# Designing a helical minibinder against a Helicobacter ATP-binding protein

The target is an ATP-binding protein from Helicobacter, possibly just one domain of it. Its binding site is almost entirely helical, with a strip of nonpolar side chains bordered by charged ones.

Target sequence: MQQEIVVEEPNKITIAYNLEQTISKLKESVDLLEKNEQYNDAYALVCGIKSIVDEFHKDVTLHVSNNSKPPKRKRKSS

We start with a 71-residue minibinder that lays two helices along this strip.

Starting sequence: MSDDLTEEQKEELLANINKKTAELGEKIKRVLEKAPGVNPSKKKEIFEDVMERMELLYEKVVKLLEDEDED

Co-folded model of the target and the binder:
Amino acid sequence: MQQEIVVEEPNKITIAYNLEQTISKLKESVDLLEKNEQYNDAYALVCGIKSIVDEFHKDVTLHVSNNSKPPKRKRKSS
Amino acid sequence: MSDDLTEEQKEELLANINKKTAELGEKIKRVLEKAPGVNPSKKKEIFEDVMERMELLYEKVVKLLEDEDED
């Protein structure tokens, strides 16, 4: 979803906010699957969490690297 | 630029991430304990790997937000 939506590149606060929201959604999904006794699905979700976490690791590293940016880097008149 | 959040809001955001990470960790542990057909050694491996990556991520995000004050 967050592929190219950006008038401005996501800043570090947006990255942190997205992490909080993602963790909350994962908690809710695990709870729902356990409540429905879908233990195999809950296990599969848990196994997928590390891939999701690794995506955030990449996002943070790219933001910090501060190297060449996509040409779509926002341009503010101010 | 960082005007969307005050210093207090940043600290609250980080505290929320830390708290929710710990809560998610407990749920992961419970799911792994109840998972049928998976050997205990595999469950332990998955839990430790996920928690380690989540904890390292939290530390990176803390540093990320702390560096904002320099900008």

All the structures and binding effects here are computed predictions, not measurements. Edits are always to the binder, and each variant is compared with the best so far, which we call the working design.

## Variant 1

K27->R, I46->V and L56->A leave predicted binding about the same. The binder's new arginine keeps the salt bridge to target D31 and reaches target V30, but brings its positive charge near the target's own K27. The shorter valine only grazes target Y43.

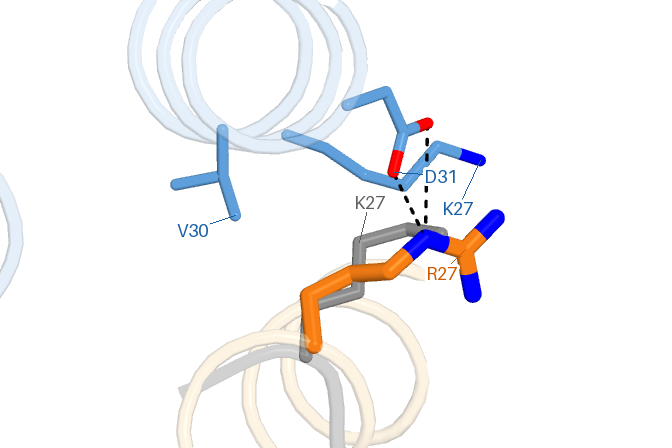
K27->R beside target K27, V30 and D31, with the old side chain gray, the new one orange and the target blue. Here and below, any dashes link polar atoms that lie close in one sampled model; the text follows the consensus of the predictions, so the two can differ.

## Variant 2

With E23->P, P36->E and D67->E, the design comes out behind in the prediction. Position 23 loses its salt bridge to target K27. It also lies within the binder's first helix, where proline cannot donate a backbone hydrogen bond, so helix strain is a plausible cause.

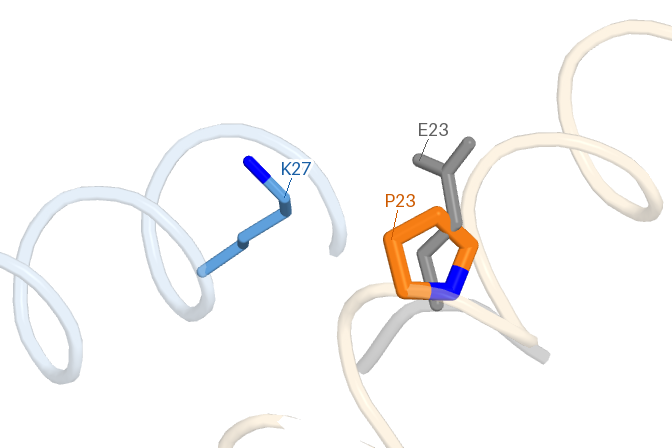
E23->P beside target K27.

## Variant 3

N18->R, A35->T and M54->F rank level with the working design. In the binder's second helix, phenylalanine reaches target I23 and I49 as well as V53, which methionine already touched. The broader contact brings no net gain, and packing on target I13 is lost elsewhere.

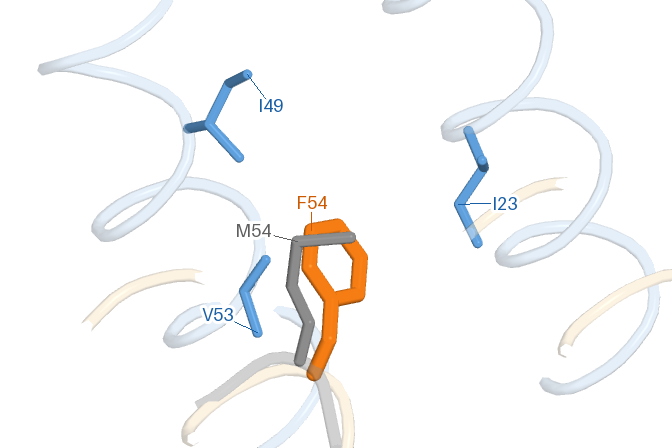
M54->F with target I23, I49 and V53.

## Variant 4

S2->P, K27->A and L64->M rank better, and this becomes the working design. Alanine gives up the salt bridge to target D31 and rests on target V30, while binder R30 takes over the bridge. Methionine keeps target K12 and I15, and proline makes no steady contact. Removing a positive charge near target K27 may help, but no edit is isolated.

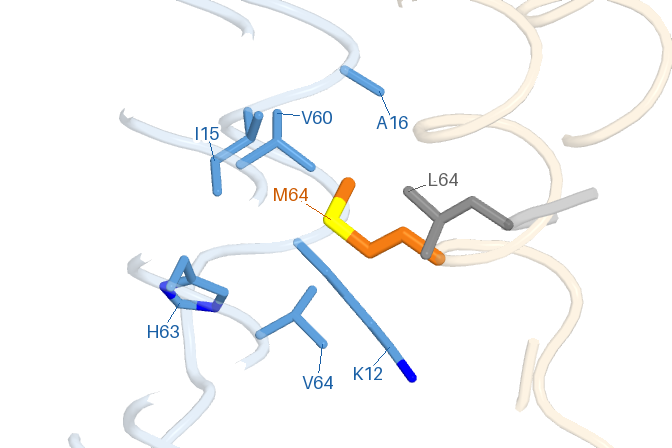
L64->M among target K12, I15, A16, V60, H63 and V64.

## Variant 5

After L5->A, L65->A and E68->L, predicted binding is weaker. Position 5 still touches target I13, but position 65, late in the second helix, loses target K12. The new leucine at 68 picks up that lysine, perhaps without making up for the two leucines trimmed away.

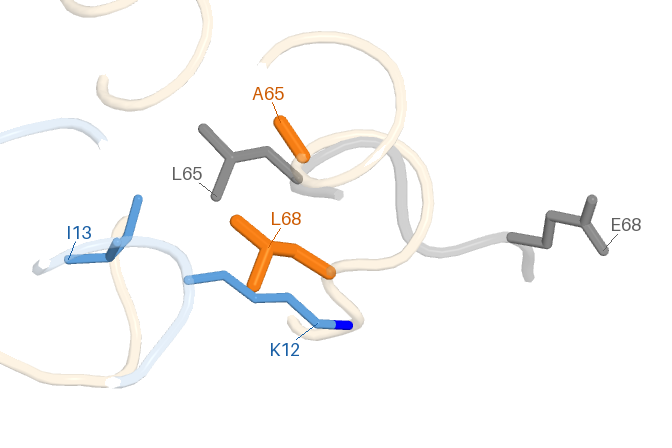
E68->L and L65->A near target K12 and I13, with the old binder laid onto the new pose.

## Variant 6

N16->D, D49->N and V61->I make little difference to the ranking. Aspartate replaces a hydrogen bond to target E20 with a like-charge pairing, and asparagine drops the salt bridge to target K50. Isoleucine extends from target A16 to L19 and V60, which may offset those polar losses.

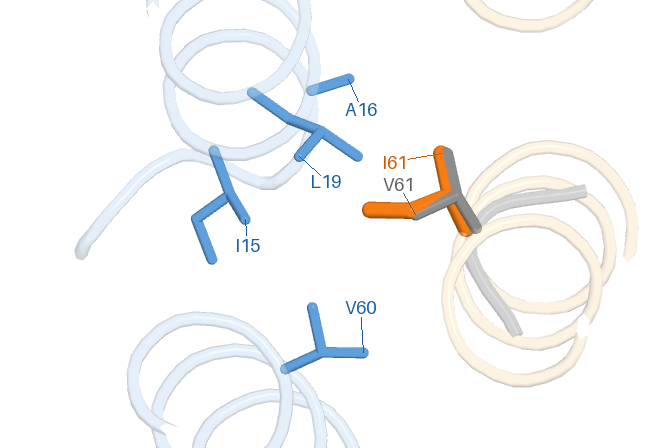
V61->I with target I15, A16, L19 and V60.

## Variant 7

The variant with I17->Y, R30->H and D71->Q is predicted to bind more weakly. The bulky tyrosine in the first helix trades target A16 and E20 for L19 and I23. Histidine keeps a hydrogen bond to target E34, but the salt bridges to target D31 and E34 are gone. Either change could be responsible.

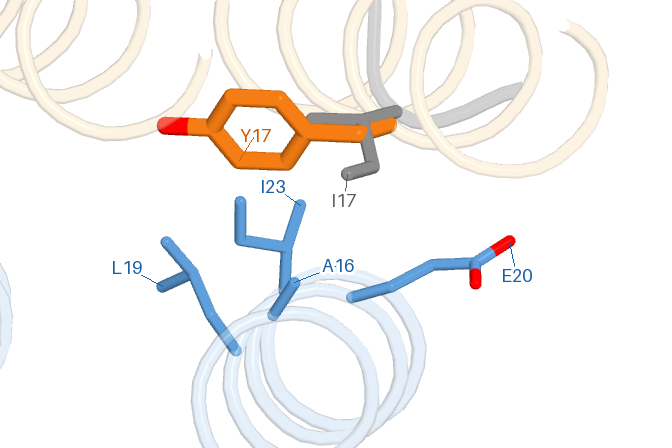
I17->Y with target A16, L19, E20 and I23.

## Variant 8

E23->D, M54->F and E70->N come out even in the prediction. Aspartate still lies against target K27, so position 23 tolerates a shorter acid. Phenylalanine again spans target I23, I49 and V53 without a net benefit.

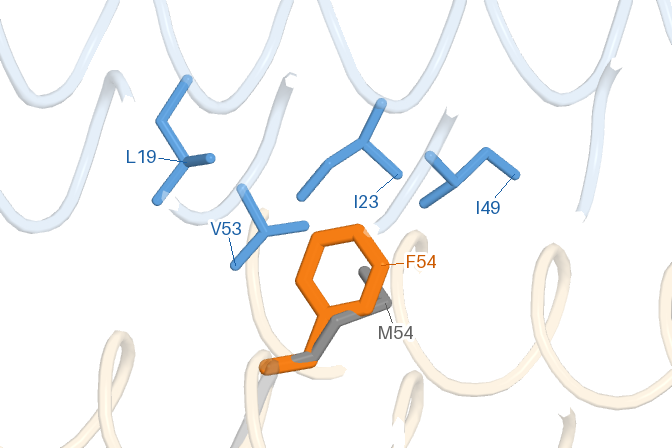
M54->F with target L19, I23, I49 and V53.

## Variant 9

With D3->H, I17->V and P36->A, the ranking holds steady. Valine keeps target E20 and exchanges A16 for L19, suggesting that a compact branched side chain suffices here. The binder's connecting loop loses some contact with target N40 and Y43, at no evident net cost.

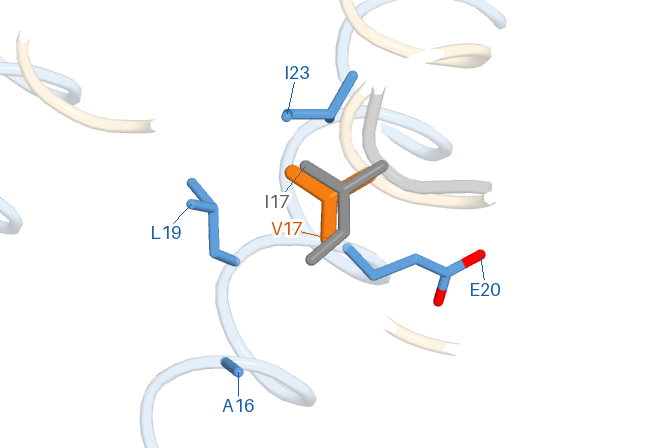
I17->V with target A16, L19, E20 and I23.

## Variant 10

L13->A, N16->D and L32->A rank worse. Position 13 loses only a light touch, whereas position 32, at the end of the first helix, loses its packing on target Y43 and V46. Aspartate again faces the like charge of target E20, but variant 6 tolerated that, so suspicion leans toward the missing leucines.

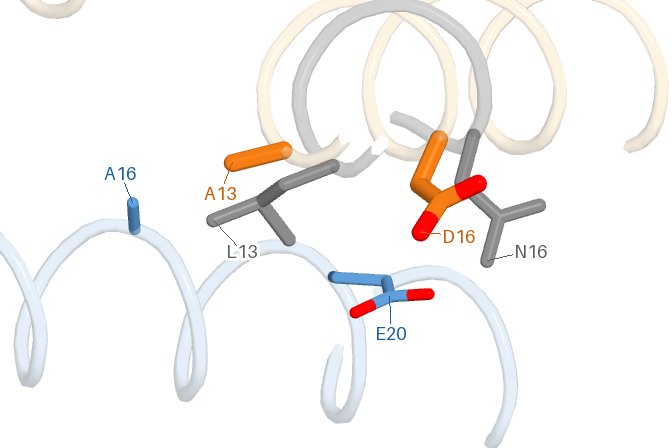
N16->D and L13->A near target A16 and E20.

## Variant 11

K20->A, A35->L and L57->M come out behind in the prediction. Alanine loses the lysine's contact with target E20 and its hydrogen bond to target S24. Methionine retains target L19, V53, F56 and H57 and adds V60, while the loop leucine spreads over target Y39, N40 and Y43. Wider contact need not mean better fit, though the cause remains unclear.

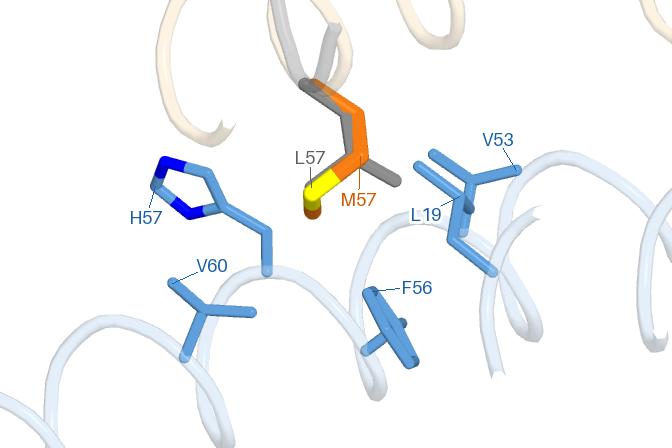
L57->M among target L19, V53, F56, H57 and V60.

## Variant 12

Predicted binding is essentially unchanged by N18->R, M54->F and D67->G. Neither the arginine nor the glycine holds a target contact. Phenylalanine makes the same nonpolar contacts as before, so position 54 appears to have room for a ring without needing one.

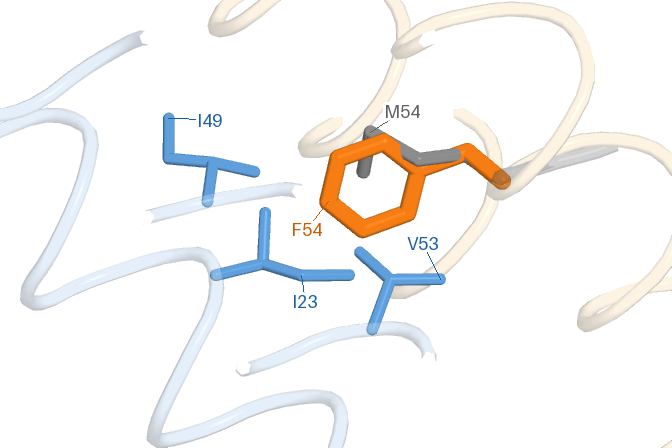
M54->F with target I23, I49 and V53.

## Variant 13

R53->L, E68->K and D71->E rank alongside the working design. Leucine gives up the salt bridge to target D54 and packs on target K50, while the backbone hydrogen bond to target H57 survives. A new salt bridge from the binder's tail to target K69 may compensate.

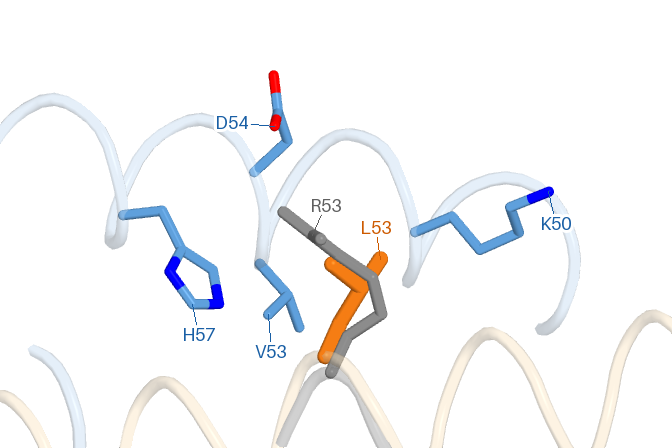
R53->L with target K50, V53, D54 and H57.

## Variant 14

With M1->S, D4->H and I46->L, predicted binding is stronger, and we carry these edits forward in the working design. In the second helix, isoleucine packed only on target Y43, whereas leucine also reaches V46 and C47. The N-terminal edits merely brush target N11 and I13. A better fit to the nonpolar patch is the likeliest explanation, though leucine is not tested alone.

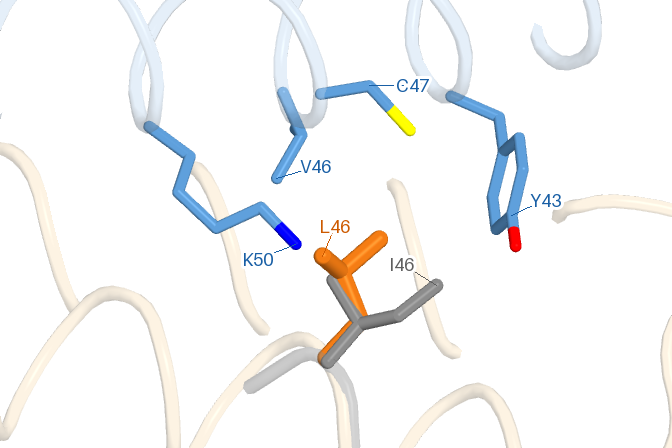
I46->L with target Y43, V46, C47 and K50.

## Variant 15

V61->T, K63->E and E68->D leave the ranking where it was. Threonine shifts from target A16 to L19, glutamate touches target V64, and aspartate forms a salt bridge with target K12. This end of the binder's second helix seems to accept polar substitutions.

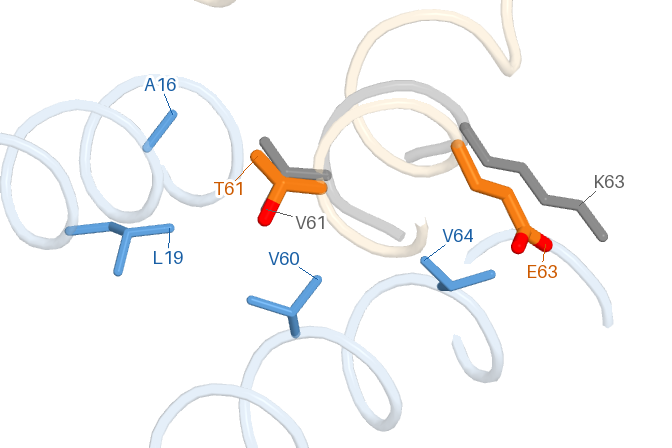
V61->T and K63->E with target A16, L19, V60 and V64.

## Variant 16

The prediction scarcely moves with L5->I, A35->S and V38->A. Isoleucine keeps target I13, and both edited residues in the connecting loop still lie on target Y43. Small side chains appear sufficient to maintain those loop contacts.

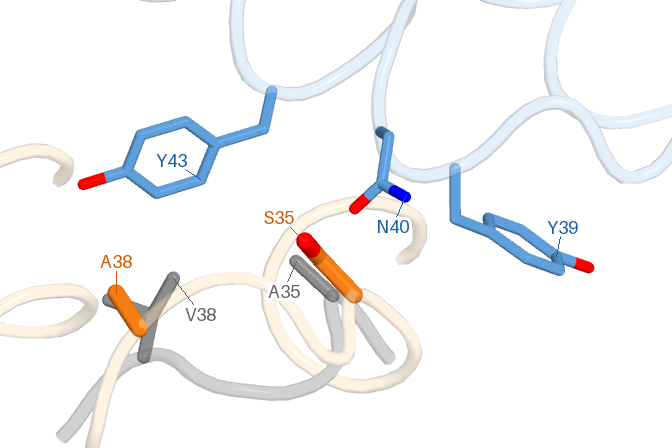
A35->S and V38->A near target Y39, N40 and Y43.

## Variant 17

K20->R, L56->V and L57->Y rank far worse. Arginine keeps the salt bridge to target E20 but loses the hydrogen bond to target S24, and position 56 had little contact to lose. Tyrosine gives up target V53 and reaches V60. Its large, polar-tipped ring may fit poorly where leucine nestled against target L19 and F56.

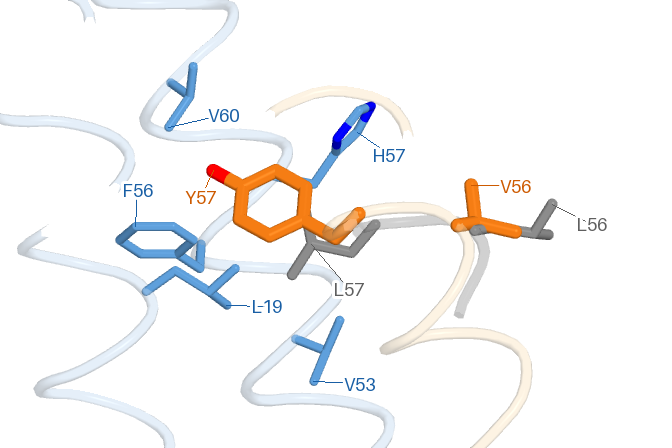
L57->Y and L56->V with target L19, V53, F56, H57 and V60.

## Variant 18

L46->M, L65->I and E68->F are predicted to bind about as tightly as the working design. Methionine loses target Y43 but holds V46 and C47, possibly the more useful contacts. Isoleucine and phenylalanine both pack on target K12, and position 65 keeps the bulk it lacked in variant 5.

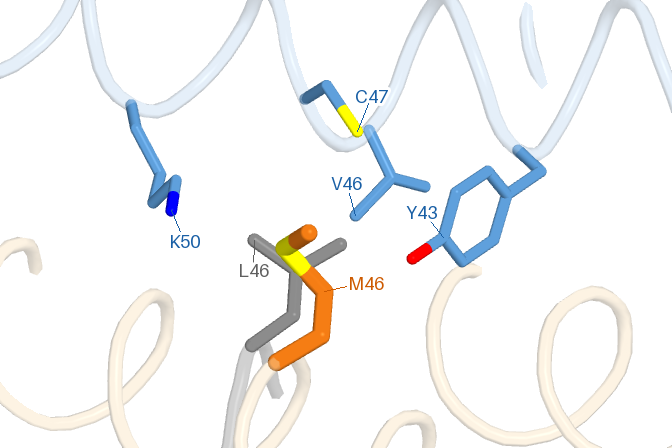
L46->M with target Y43, V46, C47 and K50.

## Variant 19

K20->R, V31->I and V50->L come out level in the prediction. Isoleucine adds target Y43 and V46 and leucine adds target I49, while neighboring binder residues lose target V46. Arginine loses both polar bonds, to target E20 and S24. Its being tolerated here points toward the tyrosine as the trouble in variant 17.

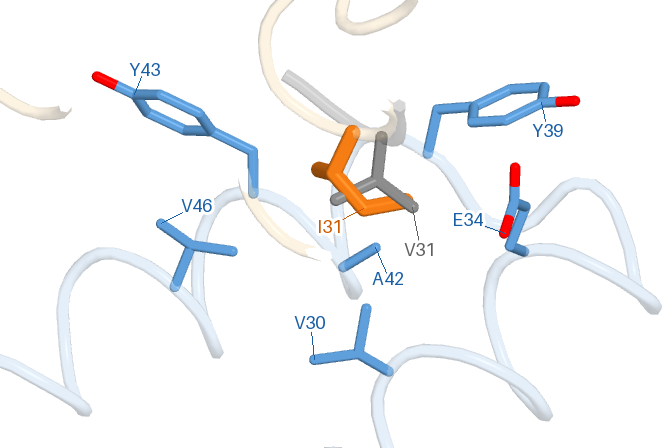
V31->I among target V30, E34, Y39, A42, Y43 and V46.

## What this target wants

The best design overall is variant 14, carrying M1->S, S2->P, D4->H, K27->A, I46->L and L64->M. It ranks far better than the start, with a confidently predicted interface.

Final sequence: SPDHLTEEQKEELLANINKKTAELGEAIKRVLEKAPGVNPSKKKELFEDVMERMELLYEKVVKMLEDEDED

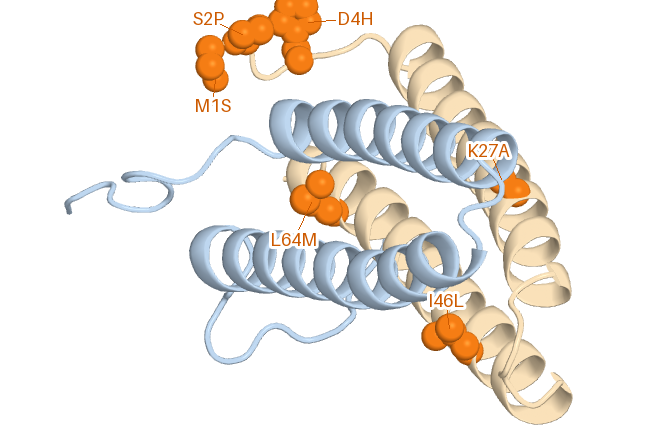
The final complex, with the target pale blue, the binder pale orange and side chains that differ from the start as orange spheres.

The predictions favor aliphatic side chains along the nonpolar strip, although every inference rests on grouped edits. Binder L57 sits against target L19, V53, F56 and H57, and both replacements tried appear in variants that rank worse. Binder I17, L24 and M54 cover the region around target L19 and I23. Binder I28, V31, L32 and L46 cover the patch around target Y43 and V46, with leucine or methionine suiting position 46. Binder M64 and L65 close the other end at target K12.

At the rim, the favored design pairs binder R30 with target D31 and E34, and binder K20 with target E20 and S24, while keeping position 27 small. The salt bridges from binder D49 and R53 look replaceable, and extra bulk at 31, 50, 54 or 61 brings no net predicted gain.

The predictions argue against tyrosine at binder positions 17 and 57, proline within the first helix, and trimming binder L32 or L65 to alanine.